# Side-chain changes in a nanobody against a GIY-YIG domain protein

A protein surface that mixes hydrophobic side chains with lysines and arginines poses a double problem: a binder must cover the nonpolar groups without stripping nearby charges of water and leaving them unpaired. Such a site was presented by the target, a GIY-YIG domain-containing protein from the Parcubacteria group. All structures and changes in binding reported here were computed, not measured.

Target sequence (possibly one domain of the protein): MDSGIVYLLFSLKDHKTYLGSTDNLDRRMGEHNAGKTFSTKNRRPLKLVYKEIFDTILEARNRERYLKSRKGRKELRDIFISLNIGE

Starting nanobody: QVQLQESGGGLVQAGDSLRLSCTTSGSISSFIYLGWFRQAPGEEREFGASIFNRLGTDYADSVKGRFTISRDNAKNTVYLQMNSLKAEDTAVYYCAAVRPNLSDPDDTIDYWGQGTQVTVSS

Predicted structure:
């Protein structure tokens, strides 16, 4: 049983976000920073700004899919706003 | 509408220090991100330094150890302290502020200043 992580990156280059999921965040961040991920290689530097941890990678991928849906995008915006308020 | 105004640029010698200021017309704490970018003639604007409201600071490798970003919330001002300046630091320096786009959750609202020239002679 592999745990899963949903993570949100902020591009210091274009000021937009990237949402992903992985079973190993340290490895995945290394791939992003090394330019091995096509969707983010031209958007570096990237900063990890938020993560959620799940008991399984399947749960994390389902969460990622939801947050990328039309309905889930509202929750993603609320998450991003919460980084500013810092309550 | 948020307005940003940079100041503190000028002509200096290599090895000198210079402090840039960026004053916002609104509360500086309302932004998730404040940053400094620079653009040399004929080049694209590039990231220099940033400060997040809750997530600390970040620096481009080319300025790390020489530049320090900070802010004074009471004065609605973000600073860039630039030490050990080099000729390749010559550029127009822009302040940026970012908040989430409330109408489009995949996007951001970026505010930019007009820039201040920094020229470093060798």
């Amino acid at each position: 049983m592999d745990s899963g992580i949903v993570y949100l990156l902020f591009s210091l280059k274009d000021h937009k976000t990237y949402l992903g999921s992985t079973d190993n965040l340290d490895r995945r961040m290394g791939e992003h920073n090394a330019g091995k991920t096509f969707s983010t290689k031209n958007r570096r530097p990237l900063k990890l700004v938020y993560k959620e941890i799940f008991d399984t990678i399947l749960e994390a991928r389902n969460r990622e899919r939801y947050l990328k849906s039309r309905k889930g995008r509202k929750e993603l915006r609320d998450i991003f706003i919460s980084l500013n308020i810092g309550e | 509408q948020v307005q940003l105004q940079e100041s503190g640029g000028g002509l200096v010698q290599a090895g000198d220090s210079l402090r840039l200021s960026c004053t916002t017309s609104g509360s500086i704490s309302s932004f998730i991100y404040l940053g400094w970018f620079r653009q040399a003639p004929g080049e694209e604007r590039e990231f220099g330094a940033s400060i997040f409201n809750r997530l600390g600071t970040d620096y481009a490798d080319s300025v790390k150890g020489r530049f320090t970003i900070s802010r004074d919330n009471a004065k609605n001002t973000v600073y860039l302290q630039m030490n050990s300046l080099k000729a390749e630091d010559t550029a127009v320096y822009y302040c940026a502020a970012v908040r989430p786009n409330l109408s489009d959750p995949d996007d951001t609202i970026d505010y930019w200043g007009q820039g201040t020239q920094v020229t470093v002679s060798s």

Numbering is sequential along each chain and follows no antibody scheme. Each candidate was compared with the parent sequence, the best design up to that point.

## L55F + V98S

In the binder's CDR2, Leu55 lay against target Lys47 and Val49, with a backbone hydrogen bond to the lysine; in CDR3, Val98 rested on target His15. With L55F + V98S, the binder was predicted to grip the target far worse, and the parent was kept. No reliable pose emerged, so neither the added bulk nor the added polarity could be singled out.

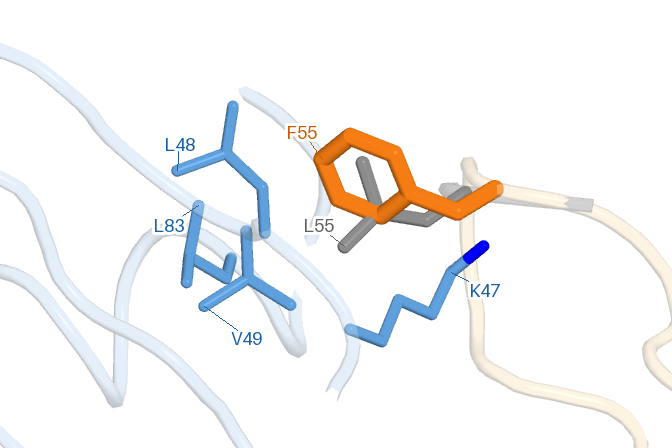
L55F near target Lys47 and Val49, with the old side chain gray, the new one orange and target residues blue. Only one of the repeated predictions is pictured each time, with dashes for its possible hydrogen bonds; only those that persist from model to model count as bonds in the text.

## P105V + D110T

Both changes lay in CDR3, where Pro105 touched target Arg73 and Arg77, and Asp110 hydrogen-bonded to target His15. Upon P105V + D110T, the complex was predicted to form far more readily, and this candidate became the parent sequence.

Val105 nestled against target Leu76, Arg77 and Phe80, while Thr110 preserved the histidine contact. Binder Tyr33 and Thr108 gained hydrogen bonds to the target's Leu12 backbone and Lys16, respectively. Valine plausibly suited this hydrophobic helix face and, unlike proline, offered a backbone NH, although the two changes were not separated.

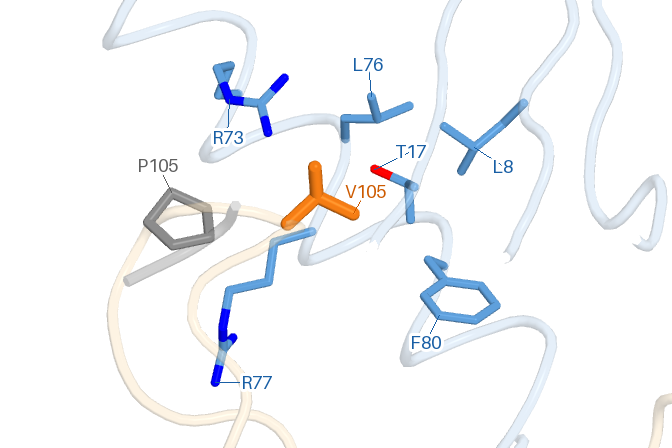
P105V beside target Arg73, Leu76, Arg77 and Phe80.

## S103R

Ser103 in CDR3 touched target Lys74, and their backbones shared a hydrogen bond. S103R was expected to leave the binder binding about as tightly, and it was not adopted. The arginine only grazed target Lys74 and Arg77, suggesting that the serine's contacts had contributed little.

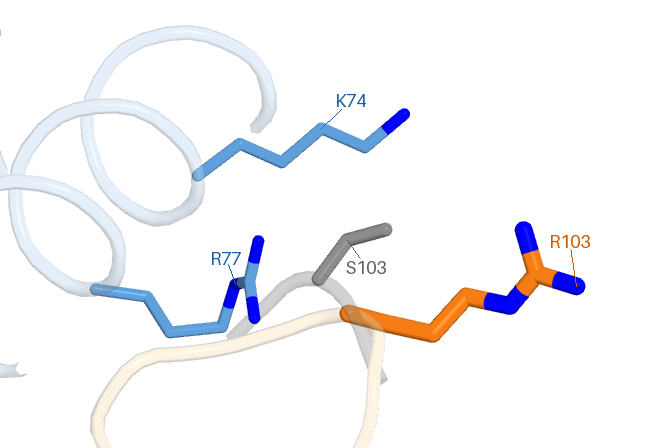
S103R near target Lys74 and Arg77.

## I32L + Y33F

In CDR1, Ile32 contacted target Phe80 and Asn84, bonding to the latter through its backbone. Tyr33 covered target Phe10, Leu12 and His15 and hydrogen-bonded to the Leu12 backbone. With I32L + Y33F, the modelled grip was far worse, and both changes were discarded.

Leu32 met target Phe10, Phe80 and Leu83 but lost Asn84, while Phe33 lost His15 and the hydrogen bond. Neighboring contacts also rearranged, so these chemically conservative changes may together have reseated the loop.

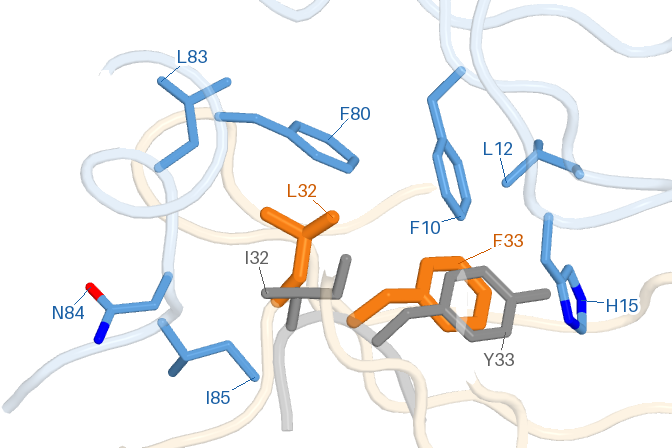
I32L + Y33F among target Phe10, Leu12, His15, Phe80 and Asn84.

## I32M + L102W

This candidate altered Ile32, against target Phe80 and Asn84, and CDR3 Leu102, whose backbone bonded to target Arg77. Upon I32M + L102W, the complex formed less readily in the prediction, and the parent stood.

Met32 added target Phe10 but lacked the Asn84 hydrogen bond, and Trp102 traded the Arg77 bond for contact with target Ile81. Binder Tyr33 and Thr108 also lost hydrogen bonds. The new nonpolar contacts apparently did not repay these losses.

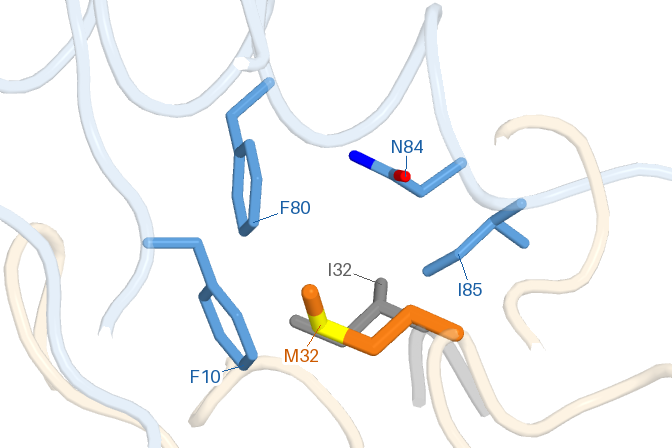
I32M beside target Phe10, Phe80 and Asn84.

## V98G

The next change removed the side chain of Val98, which leaned on target His15. V98G was predicted to leave the binder binding far less tightly and was rejected. Gly98 made no persistent target contact, and binder Tyr33 and Thr108 lost hydrogen bonds, although other contacts appeared. Valine probably both supported the histidine and steadied the base of CDR3, which would also fit the result with V98S.

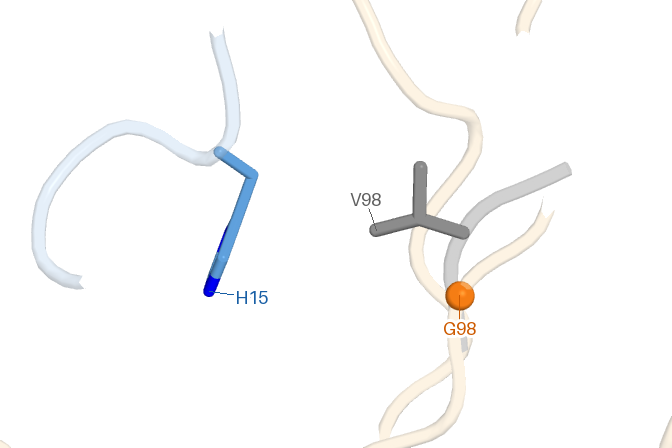
V98G next to target His15.

## Y33V

Tyr33 spanned target Phe10, Leu12 and His15 and bonded to the Leu12 backbone. With Y33V, the binder was predicted to grip better, and the change entered the parent sequence.

Val33 touched only Phe10, and binder Trp112 lost contact with His15, so the contacts did not explain the gain. A small, β-branched residue may simply have fitted more easily than an aromatic ring. The tyrosine's hydrogen bond was evidently dispensable, making its loss a weak explanation for the earlier declines.

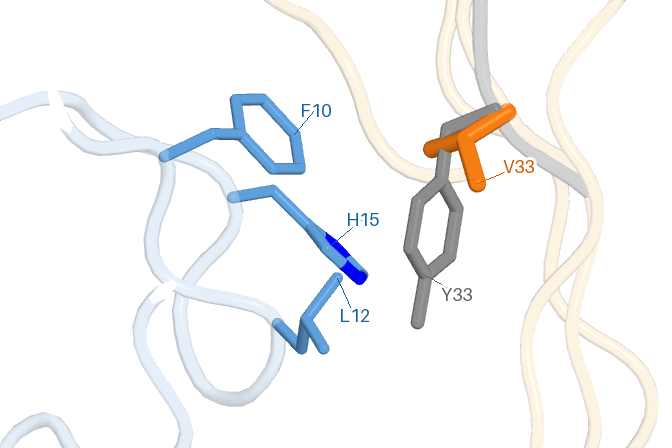
Y33V facing target Phe10, Leu12 and His15.

## R54Y

Arg54 in CDR2 lay along target Asn84, Ile85 and Gly86, with backbone hydrogen bonds to Asn84. Upon R54Y, the complex was expected to form far less readily, and arginine was retained. The candidate had no dependable pose. A rigid ring might have been unable to follow the target's helix end as a flexible arginine could.

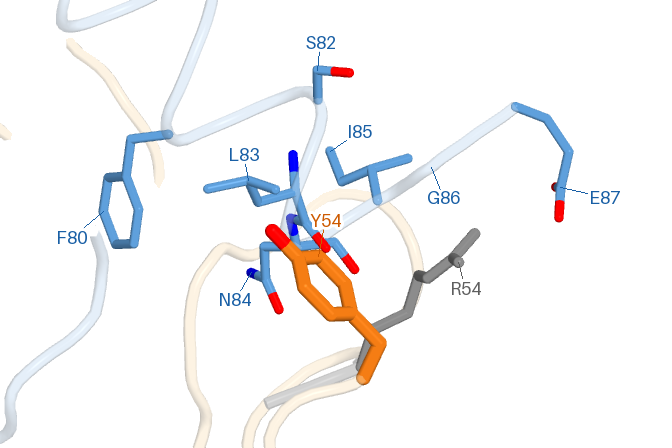
R54Y, laid onto the parent's pose, near target Asn84, Ile85 and Gly86.

## L55Q + V105D

Leu55 now contacted target Val49, Phe80 and Asn84 and still bonded to Lys47. Val105 lay on target Leu76, Arg77 and Phe80, with a backbone bond to Arg73. L55Q + V105D left the binder binding less tightly in the calculation and was not carried forward.

Gln55 kept Lys47 and Val49 and hydrogen-bonded to Asn84, but left Phe80. Asp105 found no stable partner despite the nearby arginines. Both changes put polar groups where nonpolar ones had been sheltered, a likely cost.

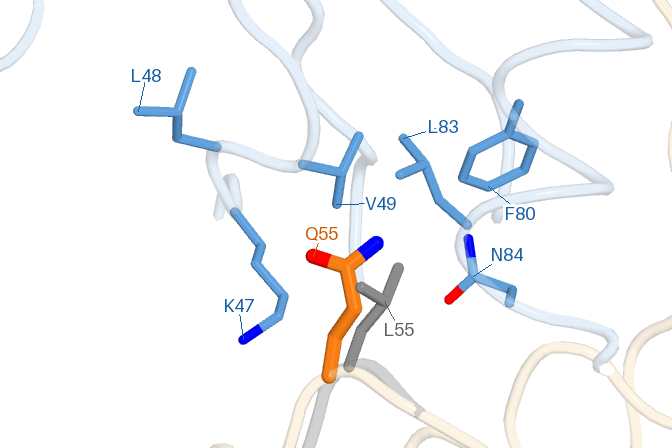
L55Q among target Lys47, Val49, Phe80 and Asn84.

## D104S

Asp104 in CDR3 formed a salt bridge with target Arg73. With D104S, the predicted grip was about the same, and the parent was unchanged. Ser104 merely brushed target Arg77. The bridge may have been worth little because water competes for exposed charges, or because binder Asp106 also paired with Arg73.

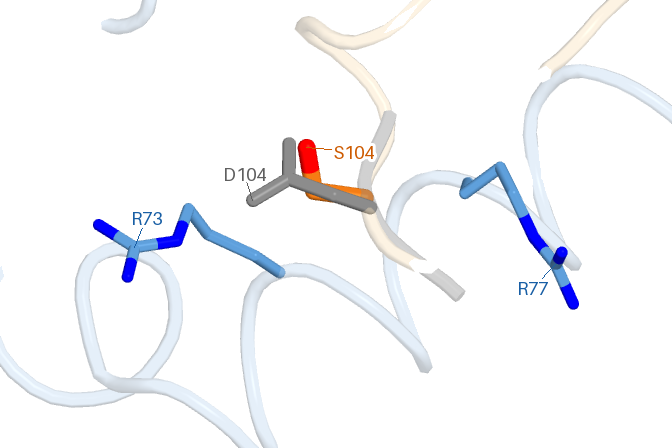
D104S near target Arg73 and Arg77.

## V105Q

Here Val105, seated on target Leu76, Arg77 and Phe80 and bonded to the Arg73 backbone, was changed alone. Upon V105Q, the modelled complex formed less readily, so valine stayed. Gln105 held no lasting target contact, and binder Arg54 and Leu55 lost interactions with target Asn84. Since neutral glutamine disengaged just as aspartate had, this position appeared to need nonpolar character.

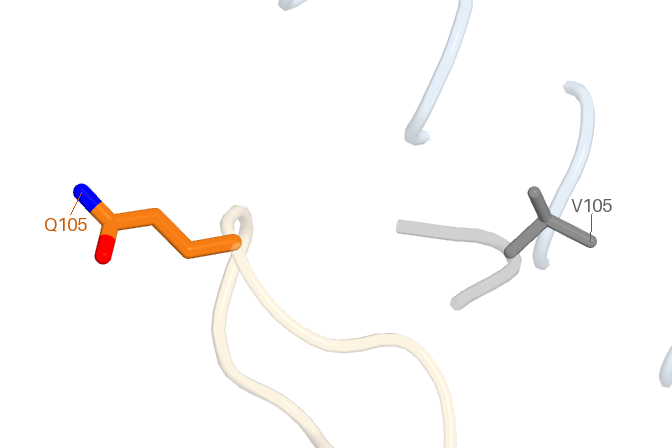
V105Q, with the parent laid onto the new pose and no target residue close enough to draw.

## F52S + D58I

In CDR2, Phe52 contacted target Phe10, Leu12, Lys47 and Asn84, while Asp58 touched Leu12 and formed a salt bridge with Lys47. F52S + D58I was expected to leave the binder binding far less tightly and was set aside.

The pose shifted, with Ser52 bonding to the target's Ile85 backbone. Ile58 touched target Leu12, Pro45 and Lys47 but could not pair with the lysine's charge. Loss of the ring, the bridge or both could have unseated the binder.

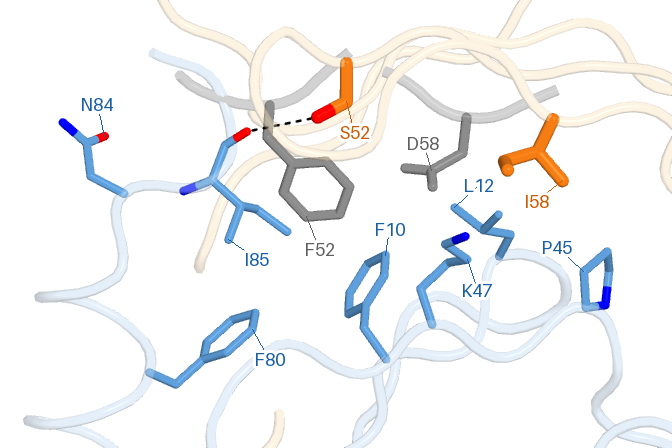
F52S + D58I near target Phe10, Leu12, Lys47 and Ile85.

## L102V

Leu102 engaged target Arg77 through a backbone hydrogen bond. With L102V, the binder was computed to grip about as well, and leucine remained. Val102 preserved the bond, consistent with a main-chain role that either aliphatic residue could fill.

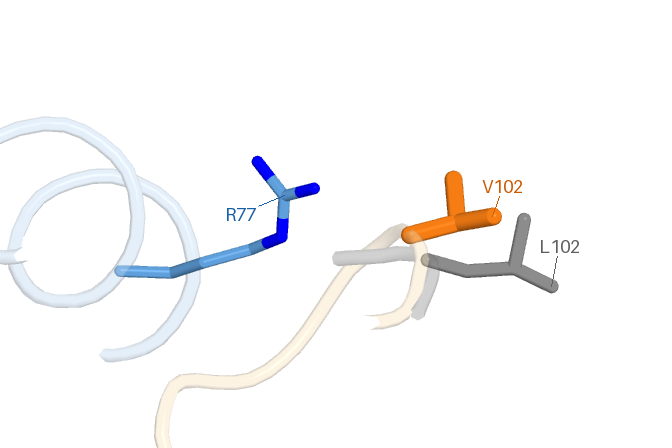
L102V beside target Arg77.

## I32F + V105P

Ile32 now touched target Phe80 and Ile81 and bonded to Asn84, while Val105 held its place on the helix bearing target Arg73 and Phe80. Upon I32F + V105P, the complex was predicted to form less readily, and neither change was kept.

Phe32 spread over target Phe10, Val49, Phe80, Leu83 and Asn84. Pro105 bonded to target Thr17 and touched Arg73, Leu76 and Arg77, but lost Phe80 and the Arg73 backbone bond. This agreed with a preference for valine at 105, though the phenylalanine could also have been responsible.

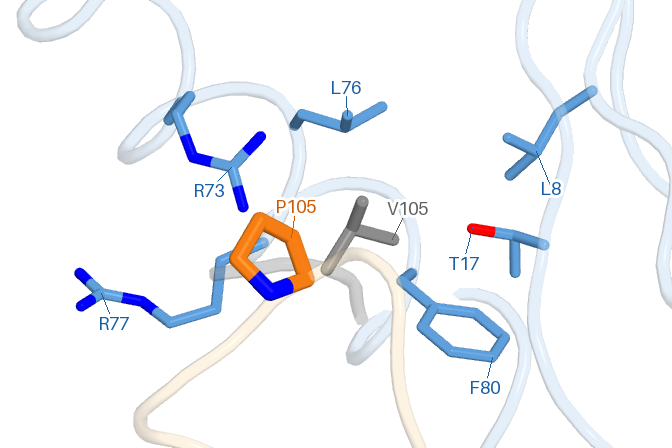
V105P among target Thr17, Arg73, Leu76, Arg77 and Phe80.

## F52L + D106Q

Phe52 sat among target Phe10, Leu12, Lys47 and Asn84. Asp106 in CDR3 hydrogen-bonded to target Lys16 and Thr17 and formed a salt bridge with Arg73. F52L + D106Q left the binder binding far less tightly in the prediction, and the parent was retained.

Leu52 kept all its partners except Asn84, whereas Gln106 scarcely reached its own. Collapse of the carboxylate's network was the likelier cause, but neither change was tested alone.

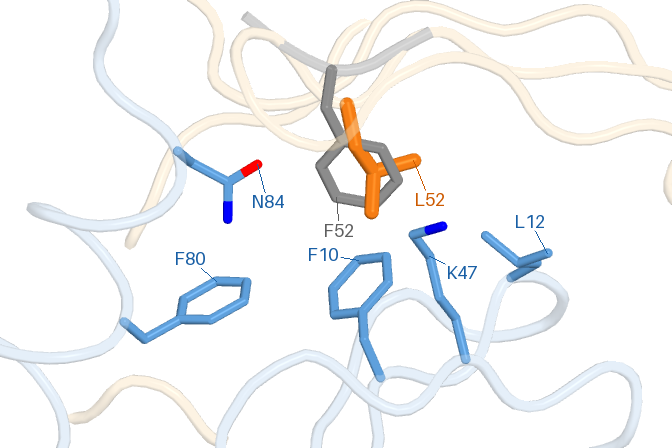
F52L among target Phe10, Leu12, Lys47 and Asn84.

## N101R + S103R

In CDR3, Asn101 bonded through its backbone to target Arg77, and Ser103 contacted target Lys74. With N101R + S103R, the binder was predicted to grip better, and both changes were adopted.

Arg101 kept the backbone bond, while Arg103 only skimmed Lys74 and Arg77. Elsewhere, binder Ile32 gained contact with target Phe10, and Asn53 gained a bond to the target's Asn84 backbone. S103R alone had made little difference in an earlier parent, pointing to N101R or the combination. The local contacts did not explain why added positive charge helped beside basic residues.

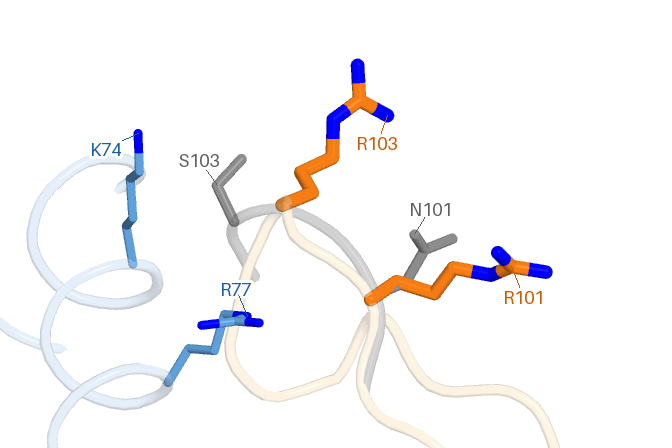
N101R + S103R near target Lys74 and Arg77.

## The resulting design

The best design carried Y33V, N101R, S103R, P105V and D110T. It had a confidently modelled interface and was predicted to bind far better than the starting nanobody.

Final sequence: QVQLQESGGGLVQAGDSLRLSCTTSGSISSFIVLGWFRQAPGEEREFGASIFNRLGTDYADSVKGRFTISRDNAKNTVYLQMNSLKAEDTAVYYCAAVRPRLRDVDDTITYWGQGTQVTVSS

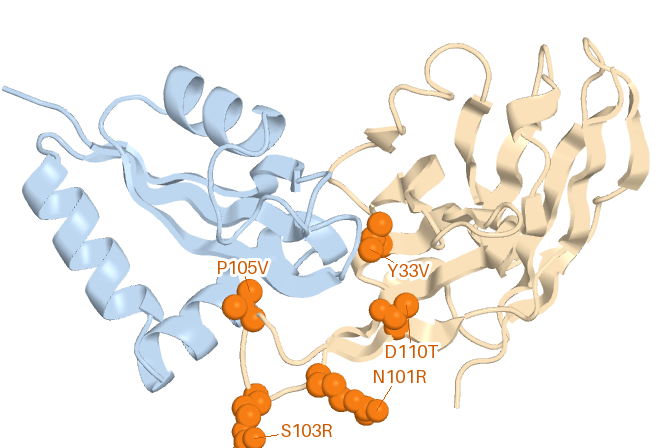
The final complex, with the target pale blue, the binder pale orange and side chains differing from the start as orange spheres.

## What the predictions favored

The predictions favored compact nonpolar side chains at three binder positions: Val105 against target Leu76 and Phe80, Val98 against target His15, and Val33 against target Phe10. Ile32, Phe52 and Leu55 extended the hydrophobic cover. Every candidate replacing one of these three fared worse, although always with a second change present.

The favored polar contacts were Arg54 and Asn53 at target Asn84, Thr110 at target His15 and, on evidence from paired changes, carboxylates at 58 and 106 facing target Lys47 and Arg73. Positions 102 to 104 tolerated some substitution, and arginines at 101 and 103 helped together.

The changes to avoid, by these predictions, were polar residues at 105, glycine at 98 and tyrosine at 54. Large aromatic additions never appeared in an improved candidate, and a wider spread of contacts was no guarantee of tighter predicted binding.